A histidine on a short helical stretch of NirD, the small subunit of nitrite reductase from Silvimonas, sits in the middle of the surface that this nanobody is modelled to cover. All structures here are computed, and so is every verdict on whether a mutation strengthens binding, weakens it or leaves it alone.

Target: MKQFQKICALHEIPSQGARVVNTDRQSQAIALFRTADDKVYALDDHCPHKGGALSHGLVFGGAVACPLHNFKVDLATGGAMAPEQGQVPCHTVEVRDGEVWLAVS

Starting nanobody: QVKLEESGGGLVQAGRSLRLSCAASEHTDPIIWEGWFRQAPGKERESVAVIFWAQPIISYADSVKGRFTISRDNAKKTLYLQMNSLKPEDTAVYYCAALEDPGNKQLSWGQGTQVTVSS

Numbering is sequential along each chain, not by an antibody scheme. That histidine is the target's H56, and at the outset all three CDRs touch it, through I32, W33, F52, L99 and K105. The binder's framework also takes part: F37 and W109 lie against the target's L58, E44 forms a salt bridge with its K72, and S47 hydrogen-bonds to its N70 and P67 backbone. Each round mutates the best design so far, which I call the template.

## Round 1: L99R, N104D, K105Y

With these three CDR3 mutations, the design scores below the template. Beforehand, L99 rests on the target's H56, N104 on P14, and K105 on A18, S55 and H56. The mutant has no reliable docking, so there are no new contacts to compare. Putting a charged arginine in place of a leucine beside the histidine could be costly, but the three effects cannot be separated. The starting design stays.

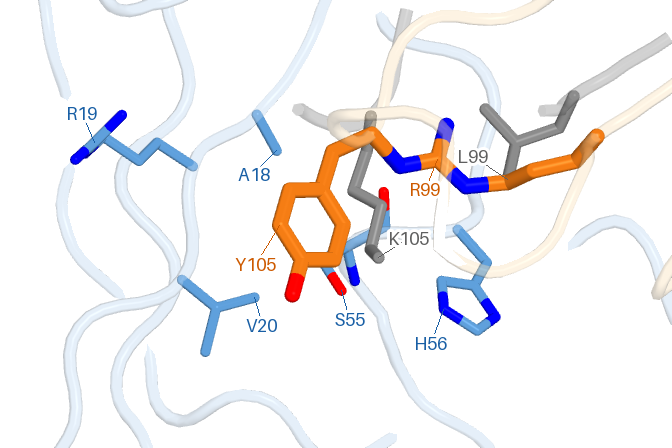
K105Y and L99R with the target's A18, R19, V20, S55 and H56, showing old side chains in gray, new ones in orange and target residues in blue. These views use one predicted model apiece and draw its polar contacts as dashes; the text goes by what most predictions agree on, which may be fewer bonds.

## Round 2: L107W

L107W, in CDR3, improves the modelled interface. The leucine touches only the target's L58, whereas the tryptophan reaches both L58 and P67 and hydrogen-bonds to the H56 backbone. An indole seems well suited here, offering a broad face to two nonpolar residues and an NH to a carbonyl.

The binder's neighbouring residues adjust too. W33 trades its bond to the H56 backbone for one to the side chain and gains contact with the target's L68, while Q106 picks up a bond to the S15 backbone. W107 goes into the template.

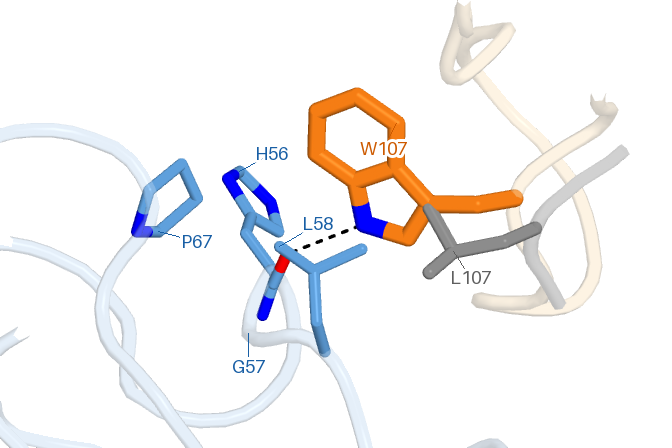
L107W beside the target's H56, G57, L58 and P67.

## Round 3: S59N

The CDR2 mutation S59N scores about level with the template. Like serine, asparagine lies against the target's L68 and hydrogen-bonds to its backbone, although the binder's V50 loses touch with that leucine. Either small polar side chain can apparently do this job, and S59 stays.

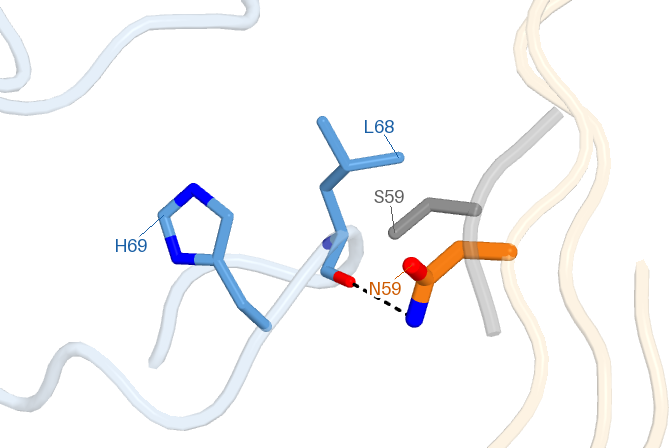
S59N next to the target's L68 and H69.

## Round 4: W107P

W107P, in CDR3, is expected to hurt badly. The tryptophan covers the target's L58 and P67 and bonds to the H56 backbone, and with proline the complex cannot be placed with confidence. Proline has neither the reach nor a hydrogen-bond donor, and it may also distort the loop. The template keeps W107.

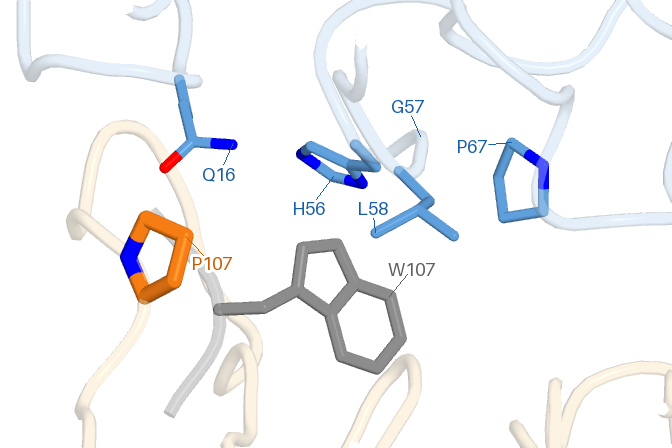
W107P with the target's Q16, H56, G57, L58 and P67.

## Round 5: N104Q

Swapping in glutamine with N104Q leaves the modelled interface essentially unchanged. In this template the CDR3 asparagine only grazes the target's P14, and the longer amide finds no lasting contact. With little lost and nothing gained, N104 remains.

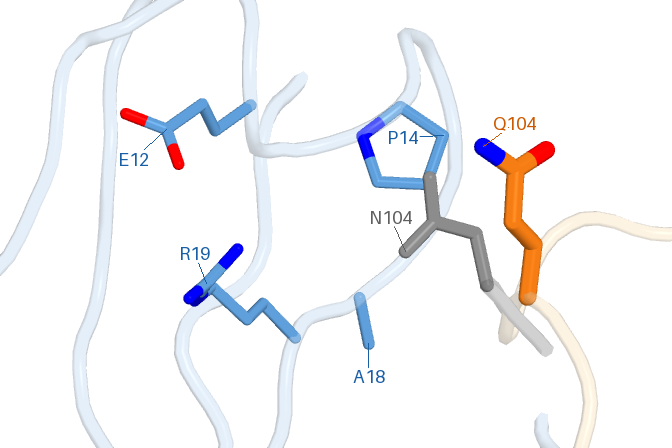
N104Q near the target's E12, P14, A18 and R19.

## Round 6: K105Y

On its own, K105Y in CDR3 outperforms the template in silico. Both residues make a backbone-to-backbone hydrogen bond with the target's A18, but the side-chain contacts move from A18 and H56 to V20, S55 and H56. A flat ring probably fills the space between the target's strand and helix better than a flexible, charged lysine.

Y105 is carried forward. It was also part of round 1, which suggests that the trouble there came from L99R, N104D or the combination, though that round used an earlier template.

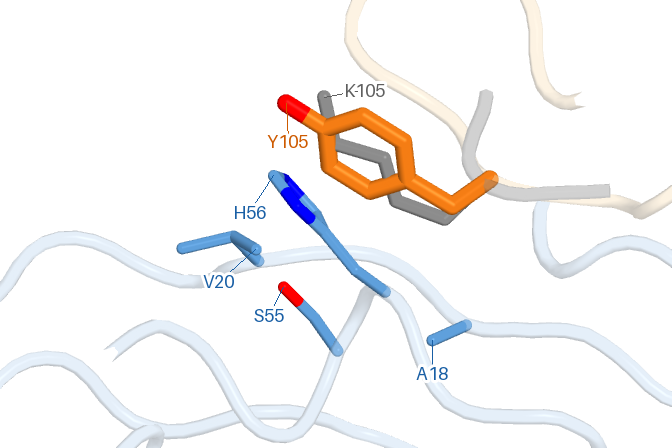
K105Y among the target's A18, V20, S55 and H56.

## Round 7: I58T

I58T, in the binder's CDR2, is expected neither to help nor to hurt. Neither isoleucine nor threonine holds a contact with the target, so the added polarity has nothing there to act on. The template is unchanged.

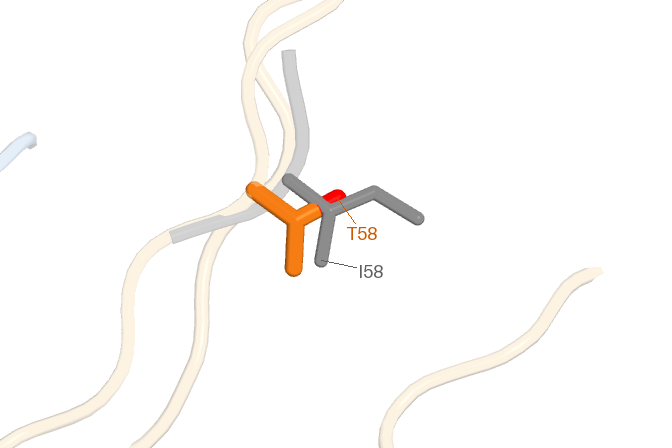
I58T, with no target residue near enough to draw.

## Round 8: E34M, A54S, Q106R

The modelled interface deteriorates when E34M in CDR1, A54S in CDR2 and Q106R in CDR3 are made together. Positions 34 and 54 have no stable target contact before or after. Arginine at 106 still rests on the target's P14 but lacks the glutamine's bond to the S15 backbone.

Farther off, the binder's S47 loses hydrogen bonds to the target's P67 backbone and N70, and V50 comes away from L68. That edge of the interface seems to loosen, but no single mutation can be blamed, and none is kept.

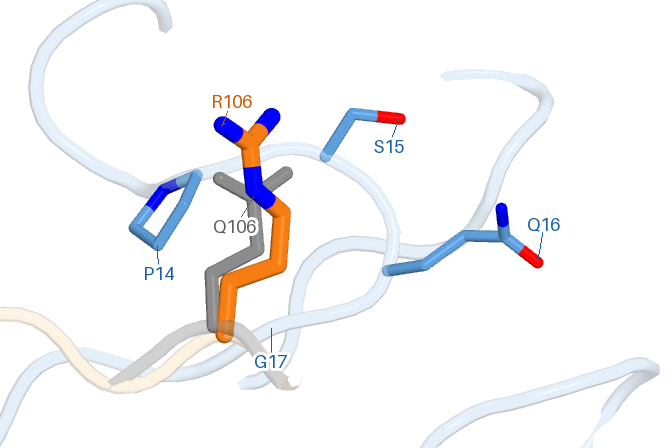
Q106R beside the target's P14, S15, Q16 and G17.

## Round 9: I32Y, Y105V, W107N

Combining I32Y in CDR1 with Y105V and W107N in CDR3 scores far below the template. I32 only brushes the target's H56. Y105, however, covers V20, S55 and H56, and W107 covers L58 and P67 while bonding to the backbone of both H56 and G57. No dependable binding mode is found for the mutant. Shrinking both aromatic side chains is the likeliest cause, though I32Y may contribute. The template stands.

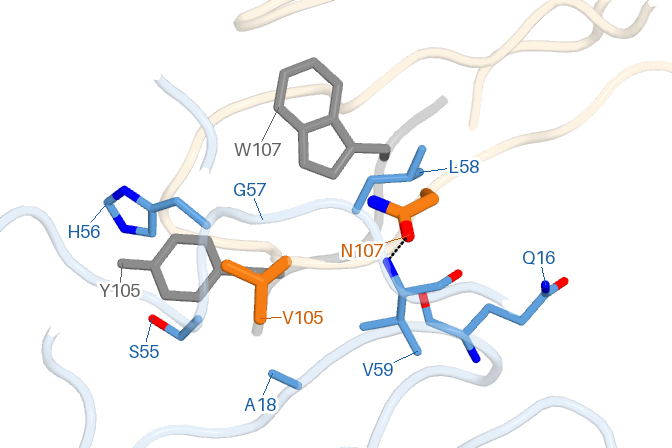
Y105V and W107N with the target's Q16, A18, S55, H56, G57, L58 and V59.

## Round 10: W107P

Tried with Y105 now in place, W107P underperforms heavily in silico. This time the model gives a complex, but the nanobody has shifted. Proline merely skims the target's Q16, and the tryptophan's contacts with H56, G57, L58 and P67 are gone.

The binder's W33 also loses its bond to H56, and both W33 and V50 leave L68. New contacts from F52 to the target's P67 and from Y105 to A18 do not compensate. W107 appears to hold its neighbours in register, and it stays.

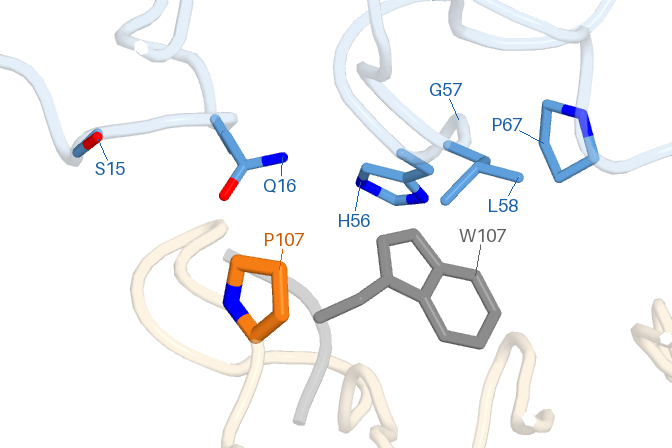
W107P with the target's S15, Q16, H56, G57, L58 and P67.

## Round 11: I32V, F52L, P102D

I32V, F52L and P102D, one in each CDR, are together expected to help. Valine at 32 grazes the target's H56 just as isoleucine does, leucine at 52 gives up the phenylalanine's faint contact with it, and position 102 has no steady contact either way. The binder's S59 even loses its bond to the target's L68 backbone.

The contacts do not explain this gain. Removing a proline could let CDR3 settle differently, but that is a guess. All three mutations enter the template, with the credit undivided.

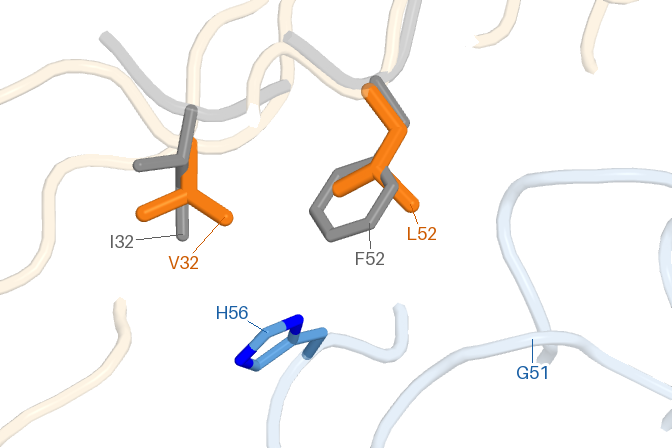
I32V and F52L near the target's G51 and H56.

## Round 12: W33S, G103K, N104F

With W33S in CDR1 plus G103K and N104F in CDR3, the modelled interface deteriorates sharply. In the template, W33 bonds to the target's H56 and lies against H56, P67 and L68, while G103 lightly touches R19 and V20. N104 is by now well engaged, contacting P14 and R19 and hydrogen-bonding to R19 and the E12 backbone.

The mutant does not dock convincingly. Each mutation has a plausible cost: serine removes a large ring, lysine brings positive charge near the target's R19, and phenylalanine cannot make the amide's bonds. The set is dropped.

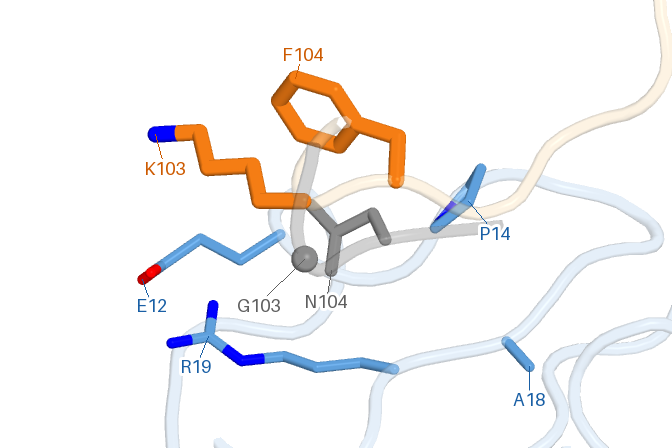
N104F and G103K by the target's E12, P14, A18 and R19.

## Round 13: N104W

N104W, in CDR3, is expected to hurt. Tryptophan lies along the target's E12, I13 and P14, but it forfeits the asparagine's hydrogen bonds to the E12 backbone and R19. The binder's S59 regains its bond to L68 and Y105 adds contact with A18, without making up the difference.

This patch seems to reward polar partners over bulk. That fits the neutral glutamine of round 5, tested when the asparagine had no such bonds to lose. N104 is retained.

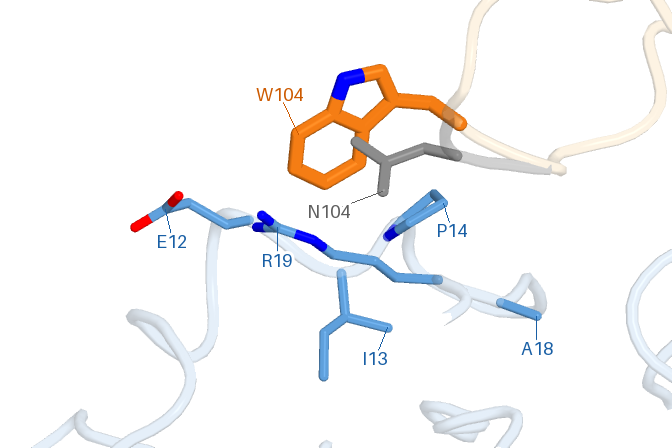
N104W against the target's E12, I13, P14, A18 and R19.

## Round 14: D101Y

The CDR3 mutation D101Y scores above the template. Neither residue makes a persistent target contact, and the only change elsewhere is that the binder's Q106 loses its bond to the target's S15 backbone. The contacts therefore offer no explanation, and an effect on loop shape or charge is only a possibility. Y101 joins the template.

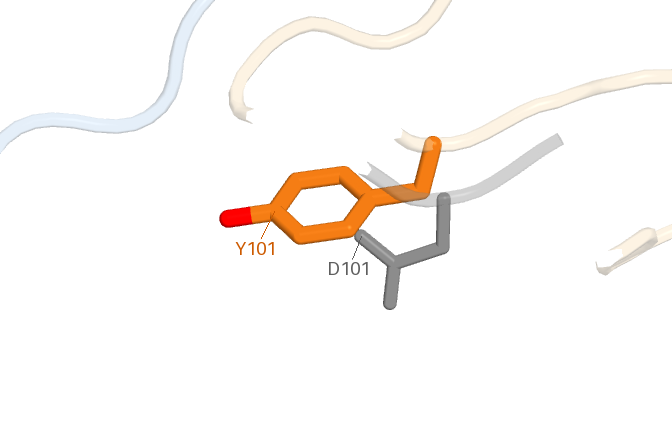
D101Y, with no target residue close enough to show.

## Round 15: I58T

On the updated template, I58T performs about the same in silico. This CDR2 position still makes no lasting contact with the target. The binder's S47 gains contact with the target's P67 and drops a bond to N70, with no evident net effect. I58 stays.

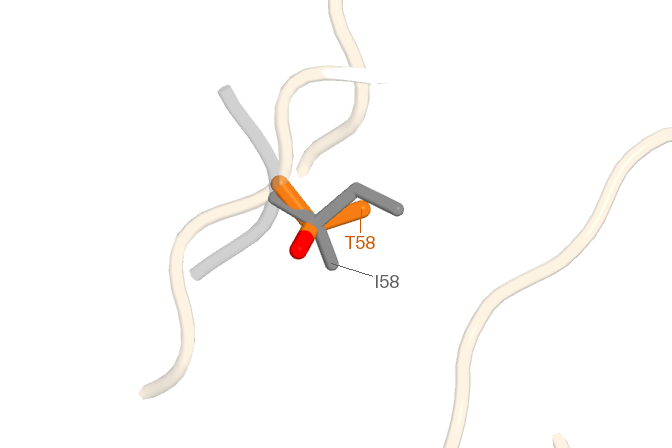
I58T, without any target residue in drawing range.

## Round 16: V32D, V50F, Y105H

V32D in CDR1, V50F in CDR2 and Y105H in CDR3 together underperform by a wide margin in silico. In the template, V32 is at the fringe of the target's H56 and V50 rests on L68. Y105 makes its usual contacts with A18, V20, S55 and H56, and now also hydrogen-bonds to H56.

The model cannot settle on a placement for the mutant. Phenylalanine may crowd L68, histidine may fall short of the tyrosine's reach, and aspartate puts a charge at the rim, but none is tested separately. None is carried forward.

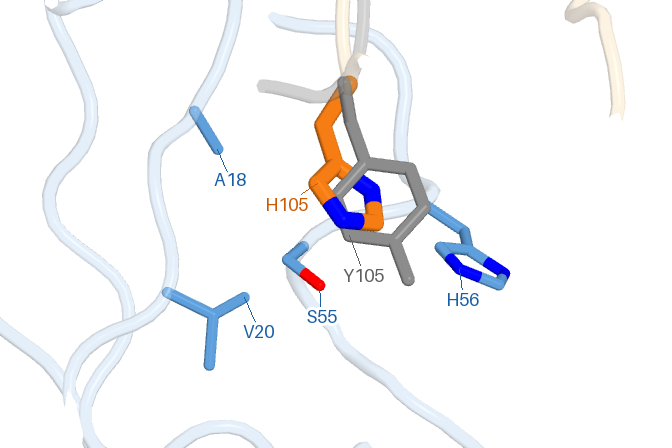
Y105H with the target's A18, V20, S55 and H56.

## Round 17: E34M

E34M alone, in CDR1, scores on a par with the template. Neither side chain keeps a target contact, although the binder's S47 loses a bond to the target's N70. This hints that round 8 suffered from A54S, Q106R or the combination, allowing for the different template. E34 is kept.

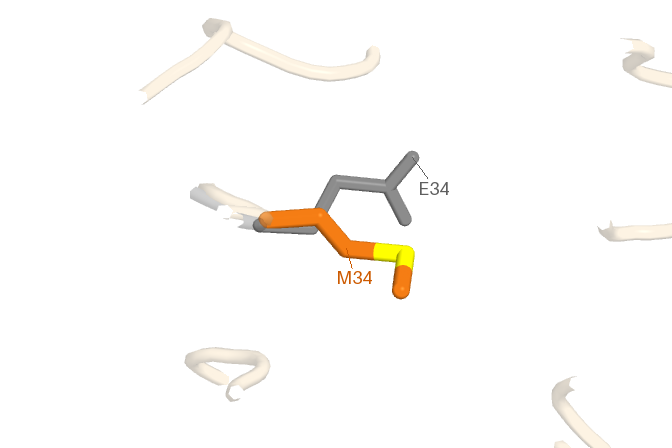
E34M, with no target residue nearby to draw.

## What this target wants from a binder

The best design is the one from round 14, carrying I32V, F52L, D101Y, P102D, K105Y and L107W. It scores far above the starting nanobody, and its interface is predicted with confidence.

Final nanobody: QVKLEESGGGLVQAGRSLRLSCAASEHTDPIVWEGWFRQAPGKERESVAVILWAQPIISYADSVKGRFTISRDNAKKTLYLQMNSLKPEDTAVYYCAALEYDGNYQWSWGQGTQVTVSS

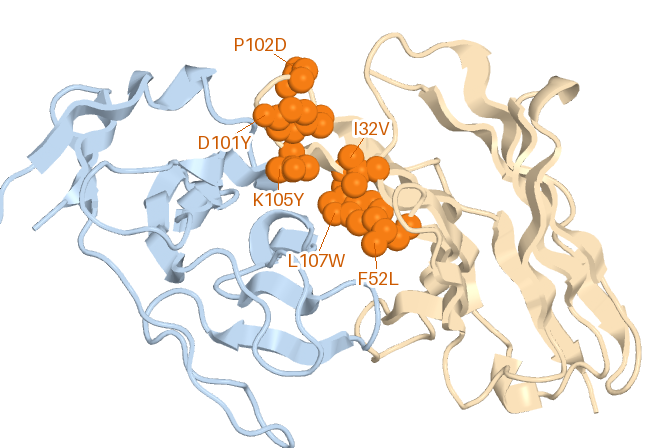
The whole final complex, with the target in pale blue, the binder in pale orange and side chains that differ from the start as orange spheres.

The predictions favor surrounding the target's H56 with aromatic side chains that can also hydrogen-bond. Tryptophan at binder position 107 covers L58 and P67 and bonds to the H56 and G57 backbone. Tyrosine at 105 spans V20, S55 and H56 while its backbone pairs with A18. Both are supported by single mutations. W33, against H56, P67 and L68, looks similarly important, although it is only ever replaced in combination.

Around that core, the models favor asparagine at 104 for the target's E12 backbone and R19, and a small polar residue at 59 for the L68 backbone. The final design also keeps nonpolar contacts from the binder's L99 to H56, V50 to L68, and F37 and W109 to L58. Q106 rests on P14, S47 bonds to P67 and N70, and E44 pairs with K72. Binder positions 34 and 58 tolerate the swaps tried, while Y101 and the V32, L52 and D102 set are predicted to help for reasons the contacts do not reveal.

The predictions argue against proline at 107, tryptophan in place of the bonded asparagine at 104, and combinations that shrink the aromatics at 33, 105 or 107.